Mutating a nanobody against 7,8-dihydroneopterin aldolase

The target is 7,8-dihydroneopterin aldolase from a Chitinophagales bacterium.

Target sequence: MIIALEGMIFHARIGYYDEEQLLRNKIEVSVEVTIDSNVKEPMDDIDTTINYENVYELIKNIVSEPSKLIESLVKKIILQIASGYPSAKSIKVRVAKINPPLSGQVERVWVKEEWVQGV

Starting nanobody, numbered sequentially along the chain: QVQLQESGGGLVQAGGSLRLSCAASGSTSDILNMGWYRQAPGKQRELVAAILAGTFKRYANSVKGRFTISRDNAANTVYLQMNSLKPEDTAVYYCNVVAEVGGLGIETYWGQGTQVTVSS

Predicted structure:
């Protein structure tokens, strides 16, 4: 089974330079979690199982803290899902910075990473 | 390596309270989450409560509203305040820590367990 949250919008303190962090930057987060139904977990406790509401609230919590690099945010999201939800077989995360402050006009820059259990 | 030191278990009457604590030491800079599991005789170990990302709290349905998890981030110590205890809460309670190891790896550490017994 796959749970996906696509196009989550946050206004985050993210950037390498102090000036970037003073202005909250628009970011888009997308996550896809593949769930292994063979993991031995209590199946009837919805509050401890992975679901899209729990994933969203965890990501919102993570994004509320400042980050220097979107790569670091991608890594933190992966590690928190993997460590908090043993049933996650694989996790794909993309973080995009919208209208980034570059010398030219760029609509977005993004970093994507994939994590696979046991690799 | 992470070492865990648990305390606070014991015998209590139904309706009573206990507070568990677990201090993590060693390589603590890479801790991702801390929490508590429990195992009653003849049952599987189950999640009771956890703190993810230092602040995001999760609870089993069976303990919601009665148990409160908290963390002292500076001391790397997690607490479980258990109020309105029921005989069904009788179990061995285990501190659980998950830490990052290099290459997006994770490693899980368990305490030795502390017995909680709730008498009717």
């Amino acid at each position: 089974m796959i749970i996906a949250l696509e196009g989550m919008i946050f206004h985050a303190r993210i950037g390498y330079y102090d000036e970037e962090q003073l202005l909250r930057n628009k970011i888009e987060v997308s996550v896809e979690v593949t769930i292994d139904s063979n993991v031995k977990e209590p199946m009837d406790d919805i509050d401890t199982t992975i679901n899209y509401e729990n994933v969203y609230e965890l990501i919102k919590n993570i994004v509320s803290e400042p980050s220097k690099l979107i790569e670091s945010l991608v890594k933190k999201i992966i590690l928190q899902i993997a460590s908090g939800y043993p049933s996650a077989k694989s996790i794909k995360v993309r973080v995009a910075k919208i209208n980034p402050p570059l010398s030219g006009q760029v609509e977005r820059v993004w970093v994507k990473e994939e994590w696979v259990q046991g690799v | 390596q992470v070492q865990l030191q648990e305390s606070g278990g014991g015998l209590v009457q139904a309706g009573g309270s206990l507070r568990l604590s677990c201090a993590a030491s060693g390589s603590t800079s890479d801790i991702l989450n801390m929490g508590w599991y429990r195992q009653a005789p003849g049952k599987q170990r189950e999640l009771v409560a956890a703190i993810l990302a230092g602040t995001f709290k999760r609870y089993a349905n069976s303990v919601k509203g009665r148990f409160t998890i908290s963390r002292d981030n500076a001391a790397n110590t997690v607490y479980l305040q258990m109020n309105s205890l029921k005989p069904e809460d009788t179990a061995v309670y285990y501190c659980n820590v998950v830490a990052e190891v290099g290459g997006l790896g994770i490693e899980t550490y368990w305490g030795q367990g502390t017995q909680v017994t709730v008498s009717s």

All structures and binding changes here are computed, not measured, and reflect how a model judges each variant's interface.

Q: The binder's CDR2 residue Arg58 lies against the target's Thr48 and Tyr85 and hydrogen-bonds to the backbones of Thr48 and Gly84. What does Arg58→Lys do?

A: Predicted binding is about the same, so the starting design stays the parent, the best design so far. Lysine keeps these contacts except the hydrogen bond to Thr48, which therefore seems dispensable.

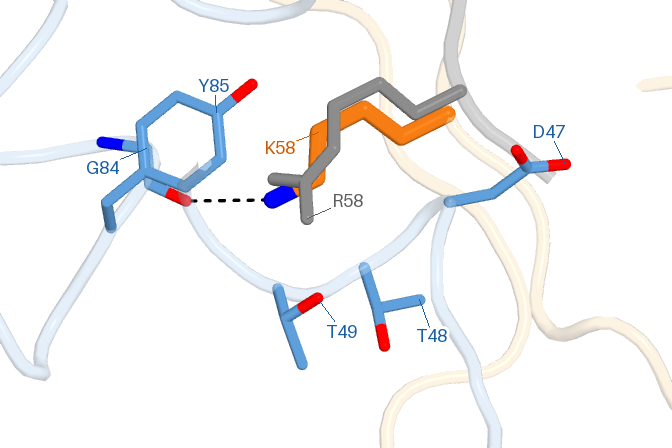
Arg58→Lys near the target's Thr48, Gly84 and Tyr85, with the old side chain gray, the new one orange and target residues blue. Throughout, dashed lines are the polar contacts of just the one model drawn; the description keeps to bonds found in a majority of the models.

Q: Phe56 in CDR2 rests on the target's Glu57, Leu58 and Asn61. In CDR3, Glu100 touches target Leu79, and Ile106 meets target Ala82 and Ser83. How does Phe56→Arg + Glu100→Asp + Ile106→Val fare?

A: It is a far poorer predicted binder, with no reliable pose. Replacing a ring with a charge while shortening two side chains may remove too much packing, but the effects cannot be separated.

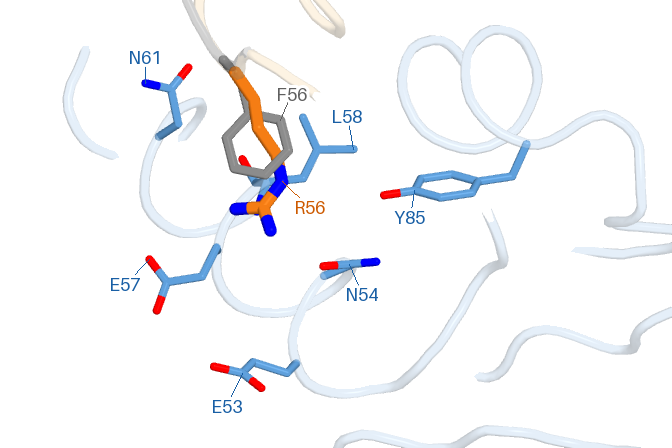
Phe56→Arg laid onto the parent's pose, by the target's Glu57, Leu58 and Asn61.

Q: Asn33 in CDR1 hydrogen-bonds to the side chain and backbone of the target's Ser83. What follows from Asn33→Pro?

A: The variant is a poorer predicted binder. Proline touches target Leu79, Gln80 and Ser83 but cannot donate hydrogen bonds. The binder's Leu32 also loses its contacts, suggesting that the rigid ring reshapes the loop.

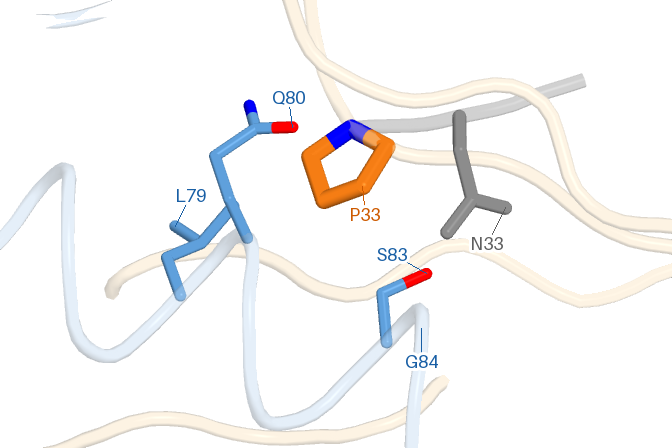
Asn33→Pro beside the target's Leu79, Gln80 and Ser83.

Q: Leu32 in CDR1 covers the target's Leu79 and Ser83 and makes a backbone hydrogen bond to Gln80. The binder's Asn33 and Ile106 also meet that Ser83. What about Leu32→Thr + Asn33→Leu + Ile106→Thr?

A: A much poorer predicted binder results, and the model cannot place it with confidence. Hydrophobic packing and hydrogen bonding around one target helix probably suffer together.

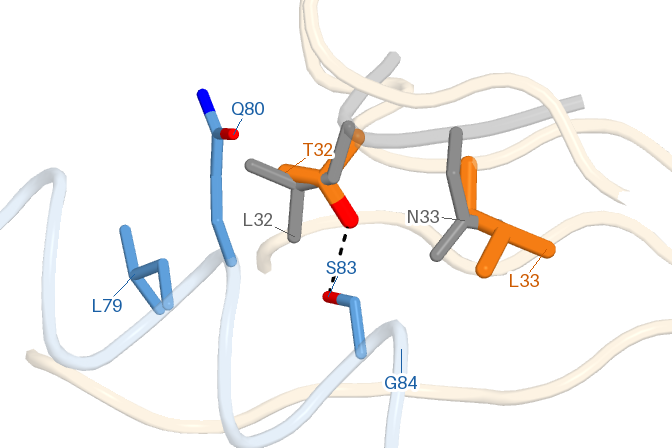
Leu32→Thr + Asn33→Leu near the target's Leu79, Gln80 and Ser83.

Q: Phe56 lies over the target's Leu58, while Arg58 reaches its Thr48, Gly84 and Tyr85. What does the trial of Phe56→Val + Arg58→Thr show?

A: This is a far poorer predicted binder, without a dependable pose. Both replacements are short and branched, and may leave CDR2 unable to reach its partners.

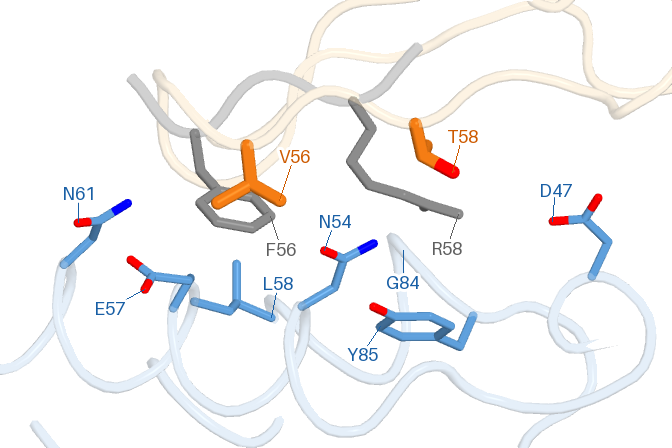
Phe56→Val + Arg58→Thr by the target's Leu58, Asn61 and Tyr85.

Q: Leu32 and Glu100 both touch the target's Leu79, and Phe56 touches its Glu57, Leu58 and Asn61. How does Leu32→Thr + Phe56→Tyr + Glu100→Trp compare?

A: It is a much poorer predicted binder, and its placement is uncertain. Threonine offers less nonpolar surface, and the larger aromatics may crowd the interface, though no single mutation can be blamed.

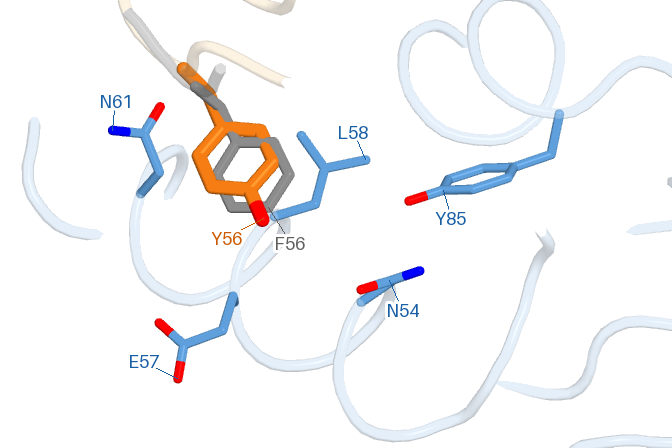
Phe56→Tyr near the target's Glu57, Leu58 and Asn61.

Q: Leu104 in CDR3 nestles against the target's Lys75, Leu79 and Glu113, with a backbone hydrogen bond to Trp115. What is the effect of Leu104→Asp?

A: This mutation alone makes a far poorer predicted binder, with no convincing pose. The site probably needs nonpolar bulk, and aspartate would bring negative charge close to target Glu113.

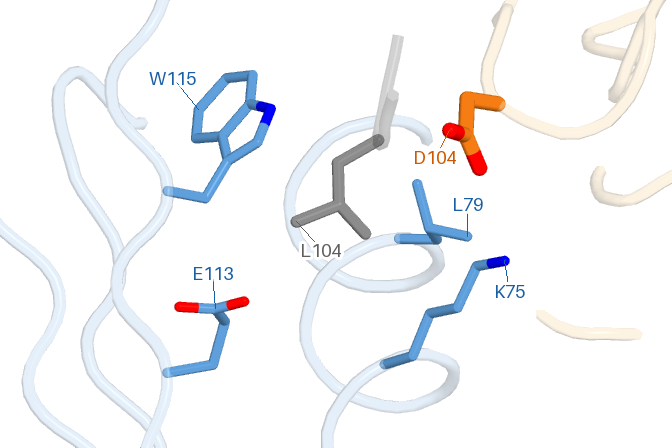
Leu104→Asp laid onto the parent's pose, among the target's Lys75, Leu79, Glu113 and Trp115.

Q: Starting from that same leucine, between the target's Lys75, Leu79 and Glu113, what does Leu104→Gln do?

A: It gives a poorer predicted binder, though the drop is smaller than with aspartate. Glutamine makes no lasting target contact, the pose shifts, and the binder's Leu32 leaves target Leu79 and Ser83. Even a neutral polar group seems unable to replace this hydrophobic anchor.

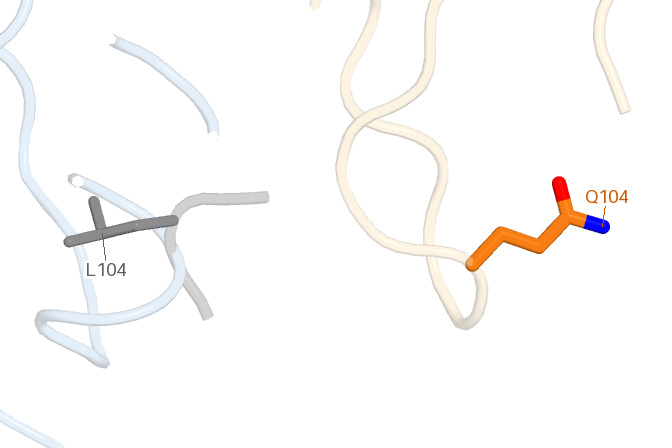
Leu104→Gln with the old binder laid onto the new pose, and no target residue close enough to draw.

Q: Leu52 in CDR2 sits against the target's Leu58 and Gly84, and Glu100 against its Leu79. What comes of Leu52→Arg + Glu100→Asn?

A: The pair yields a far poorer predicted binder that the model cannot dock reliably. Burying arginine against a leucine is a plausible cause, but shortening residue 100 may contribute.

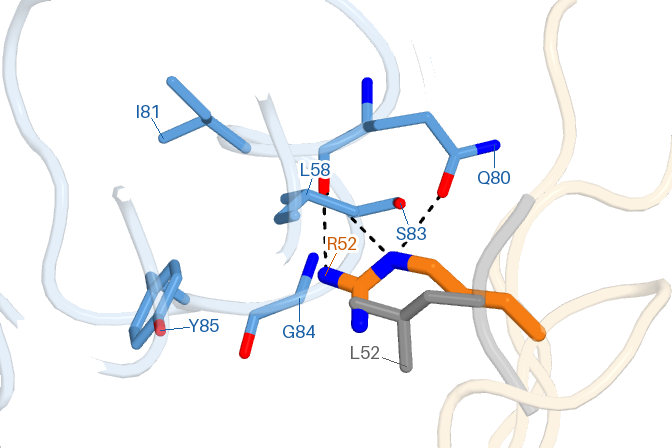
Leu52→Arg near the target's Leu58, Gln80 and Gly84.

Q: Phe56 spans the target's Glu57, Leu58 and Asn61. How does Phe56→Val fare alone?

A: The result is a poorer predicted binder. Valine reaches only target Leu58, and the binder's Arg58 and framework Asn61 lose hydrogen bonds to target Thr48 and Asp45. The broad ring seems to help seat this side of the nanobody. The steeper fall with Arg58→Thr included suggests that threonine added its own cost.

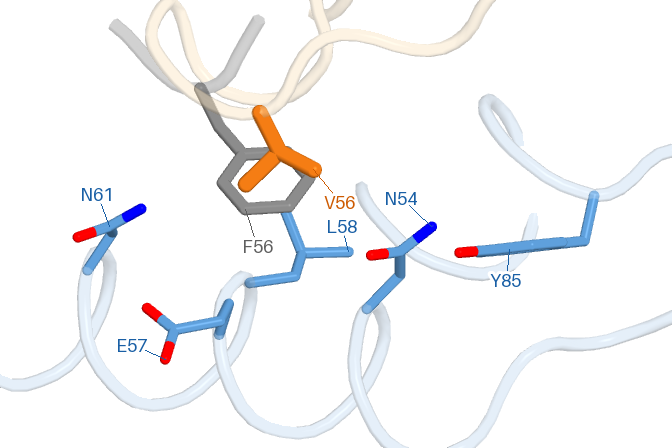
Phe56→Val by the target's Glu57, Leu58 and Asn61.

Q: Leu52 contacts the target's Leu58 and Gly84, while Arg58 contacts its Thr48, Gly84 and Tyr85. What happens with Leu52→Phe + Arg58→Met?

A: This is a better predicted binder and becomes the parent. Phe52 adds a contact with target Gln80, which the binder's Ala53 releases. Met58 trades arginine's contacts for target Asn54, and the binder's Ile106 gains target Trp115. More nonpolar packing may outweigh the lost hydrogen bonds, but neither mutation earns the credit alone.

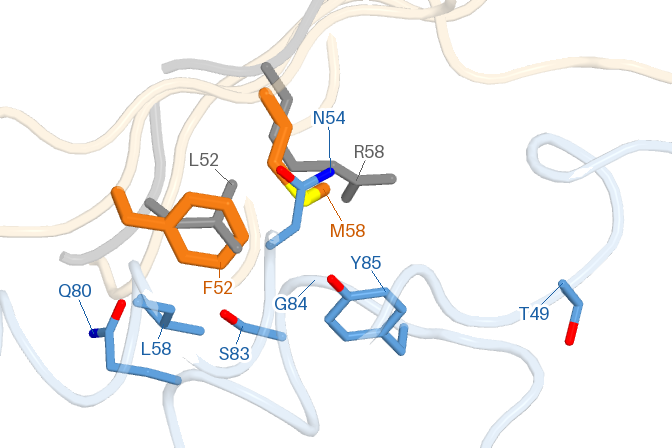
Leu52→Phe + Arg58→Met near the target's Asn54, Leu58, Gln80 and Tyr85.

Q: Asn33 hydrogen-bonds to the target's Ser83, Phe52 touches its Leu58, Gln80 and Gly84, and Gly105 in CDR3 grazes its Leu79. What about Asn33→Ser + Phe52→Leu + Gly105→Lys?

A: A better predicted binder emerges and is carried forward, with Met58 retained. Ser33 only brushes target Ser83, and Lys105 skims target Leu79 and Val119. With leucine back at 52, the binder's Ala53 regains its packing and backbone hydrogen bond with target Gln80. That recovery may help, though the mutations' shares are unknown.

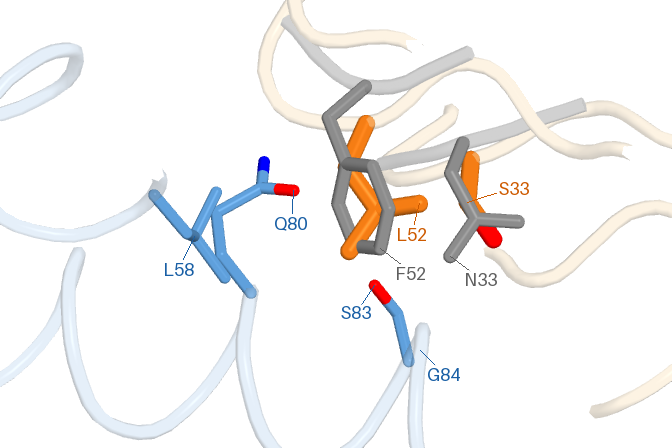
Phe52→Leu + Asn33→Ser by the target's Leu58, Gln80, Ser83 and Gly84.

Q: The restored Leu52 again meets the target's Leu58 and Gly84. What does Leu52→Tyr do?

A: Tyrosine makes a poorer predicted binder. It keeps both contacts, but the binder's Ala53 loses its packing against target Gln80, as in the Phe52 variant. An aromatic ring here may nudge the neighboring residue away.

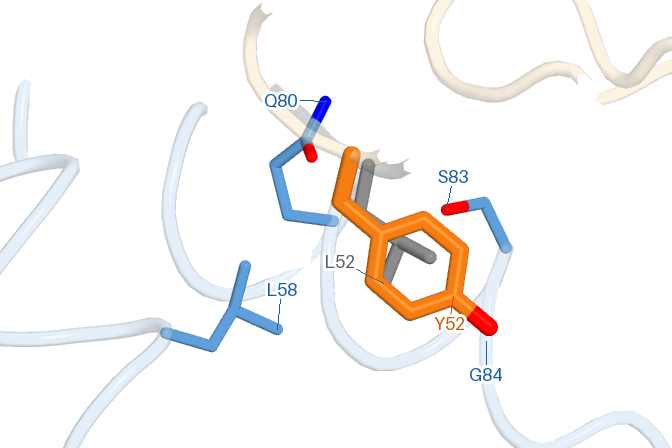
Leu52→Tyr beside the target's Leu58, Gln80 and Gly84.

Q: Leu52 touches the target's Leu58 and Gly84, and Ile106 now touches its Ala82 and Trp115. How does Leu52→Gln + Ile106→Val turn out?

A: The variant is a poorer predicted binder. Gln52 keeps target Leu58 and forms hydrogen bonds to Gln80 and Ser83, while Val106 makes only glancing contacts. The new bonds apparently fail to repay the lost hydrophobic packing, at either position or both.

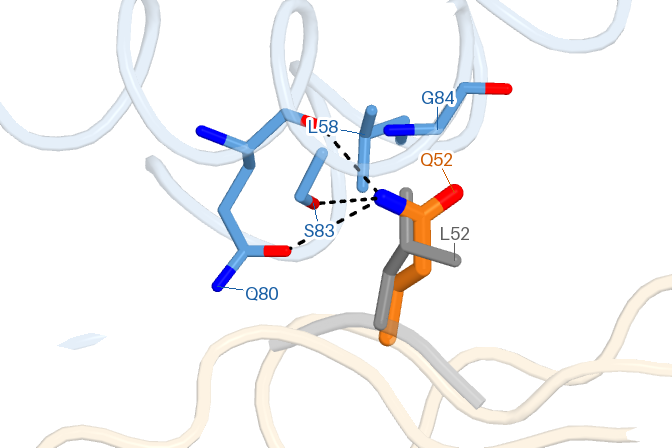
Leu52→Gln near the target's Leu58, Gln80 and Ser83.

Q: Ser33 lightly touches the target's Ser83, Met58 rests on its Tyr85, and Leu104 lies against its Lys75, Leu79 and Glu113. What results from Ser33→Lys + Met58→Phe + Leu104→Lys?

A: It is a far poorer predicted binder, lacking a trustworthy pose. Lys104 is a likely contributor, given the earlier polar replacements there, but the added bulk at 33 and 58 could also matter.

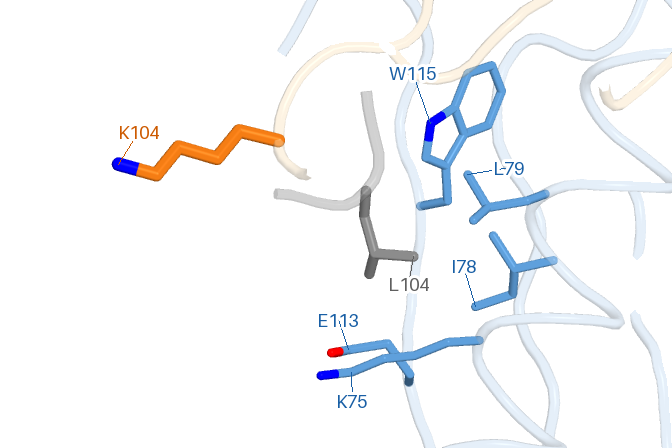
Leu104→Lys laid onto the parent's pose, among the target's Lys75, Leu79, Glu113 and Trp115.

Q: Leu52 and Leu104 contact the target's Leu58 and Leu79, respectively. What does Leu52→Glu + Leu104→Val do?

A: Together they make a much poorer predicted binder, whose position the model cannot settle. Glutamate would put charge against a nonpolar patch, and valine may be too short to stand in for leucine.

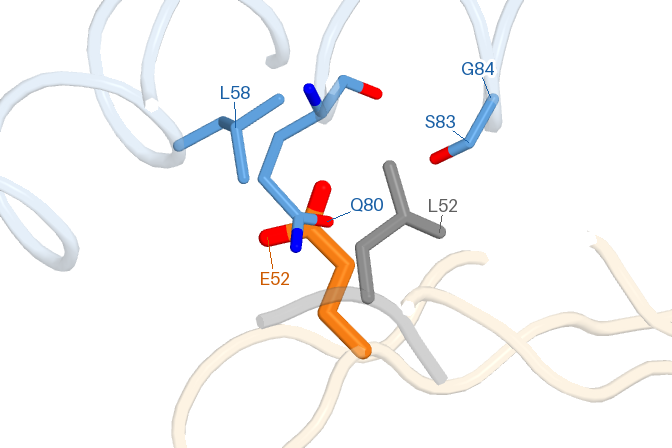
Leu52→Glu laid onto the parent's pose, by the target's Leu58, Gln80 and Gly84.

Q: The binder's Gly54, in CDR2, has no persistent contact with the target. What is the effect of Gly54→Lys?

A: Lysine gives a better predicted binder, which becomes the parent. It makes no persistent contact either, so the contacts do not explain the gain. A stiffer loop or distant attraction to acidic target residues is possible.

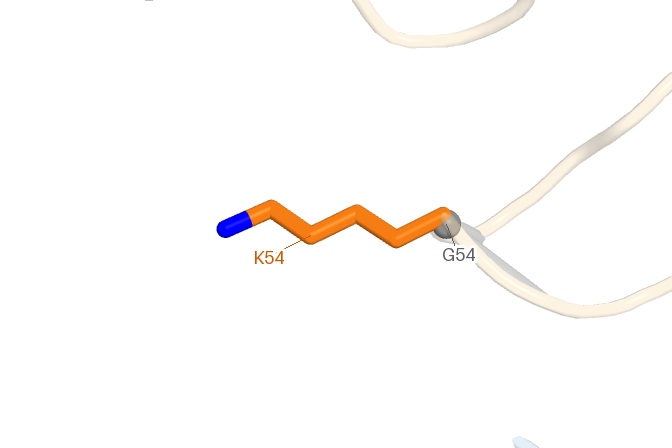
Gly54→Lys, with no target residue close enough to draw.

Q: In this parent, Ser33 hydrogen-bonds to the backbone of the target's Ser83. How does Ser33→Pro fare?

A: It is a poorer predicted binder. Proline again meets target Leu79, Gln80 and Ser83, while the binder's Leu32 loses its hold on Leu79 and Gln80. The repeat suggests that proline displaces a useful neighbor. The binder's framework Glu46 also approaches the like-charged target Asp45.

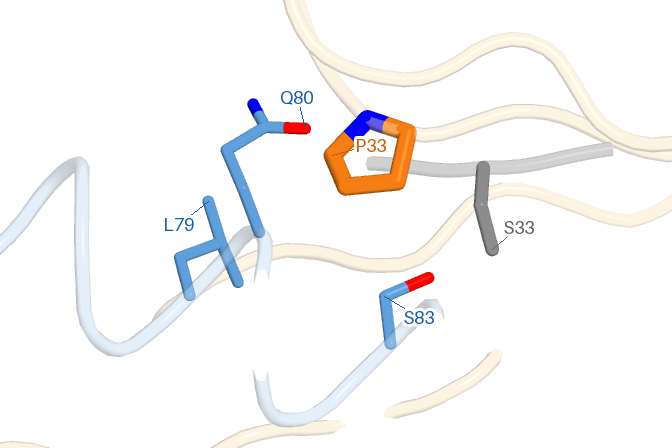
Ser33→Pro beside the target's Leu79, Gln80 and Ser83.

Q: Ile106 lies against the target's Ala82 and Trp115, while the binder's Glu107 has no regular target contact. What follows from Ile106→Pro + Glu107→Asp?

A: The outcome is a far poorer predicted binder. Pro106 keeps target Trp115 but loses Ala82, Asp107 stays out of contact, and the binder's Leu32 loses packing against target Gln80. These changes seem modest for so large a drop, so proline may also strain CDR3.

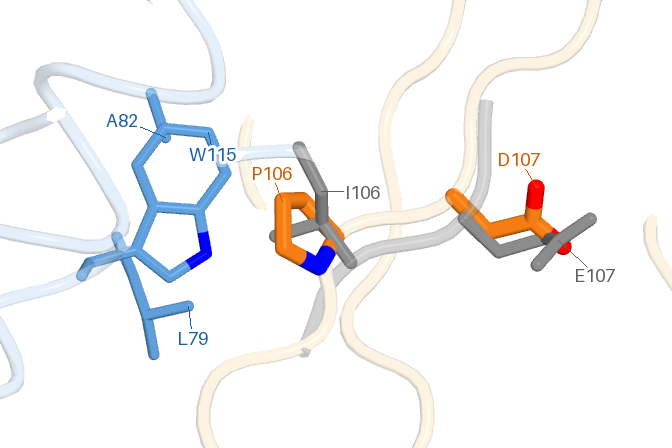
Ile106→Pro + Glu107→Asp near the target's Leu79, Ala82 and Trp115.

The best design overall carries Asn33→Ser + Gly54→Lys + Arg58→Met + Gly105→Lys. It is a far better predicted binder than the start, with a confidently modelled interface.

Final sequence: QVQLQESGGGLVQAGGSLRLSCAASGSTSDILSMGWYRQAPGKQRELVAAILAKTFKMYANSVKGRFTISRDNAANTVYLQMNSLKPEDTAVYYCNVVAEVGGLKIETYWGQGTQVTVSS

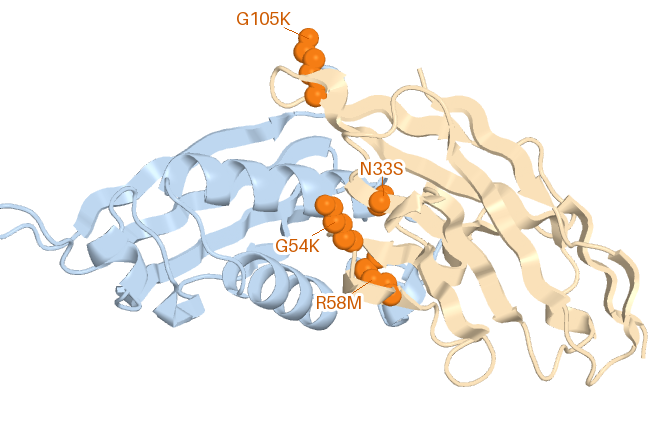
The final complex, with the target pale blue, the binder pale orange and side chains that differ from the start as orange spheres.

For this target, the predictions favor hydrophobic side chains gripping the helix that bears Leu79, Gln80 and Ser83, and the neighboring helix around Leu58. Single mutations support leucine at binder position 104, beside target Leu79, a broad phenylalanine at 56, over target Leu58, and leucine rather than tyrosine at 52. The binder's Leu32 and Ile106 add nonpolar packing, though neither was mutated alone, and Leu32 and Ala53 make backbone hydrogen bonds to target Gln80.

The favored design also has a small polar serine at 33, facing target Ser83, and methionine at 58, against target Tyr85. It carries lysines at the peripheral positions 54 and 105, with a gain isolated only for 54. The predictions argue against polar or charged residues at 104, proline at 33 and valine at 56. Less certainly, since these came in combinations, they disfavor charge at 52 and shorter side chains or proline at 106.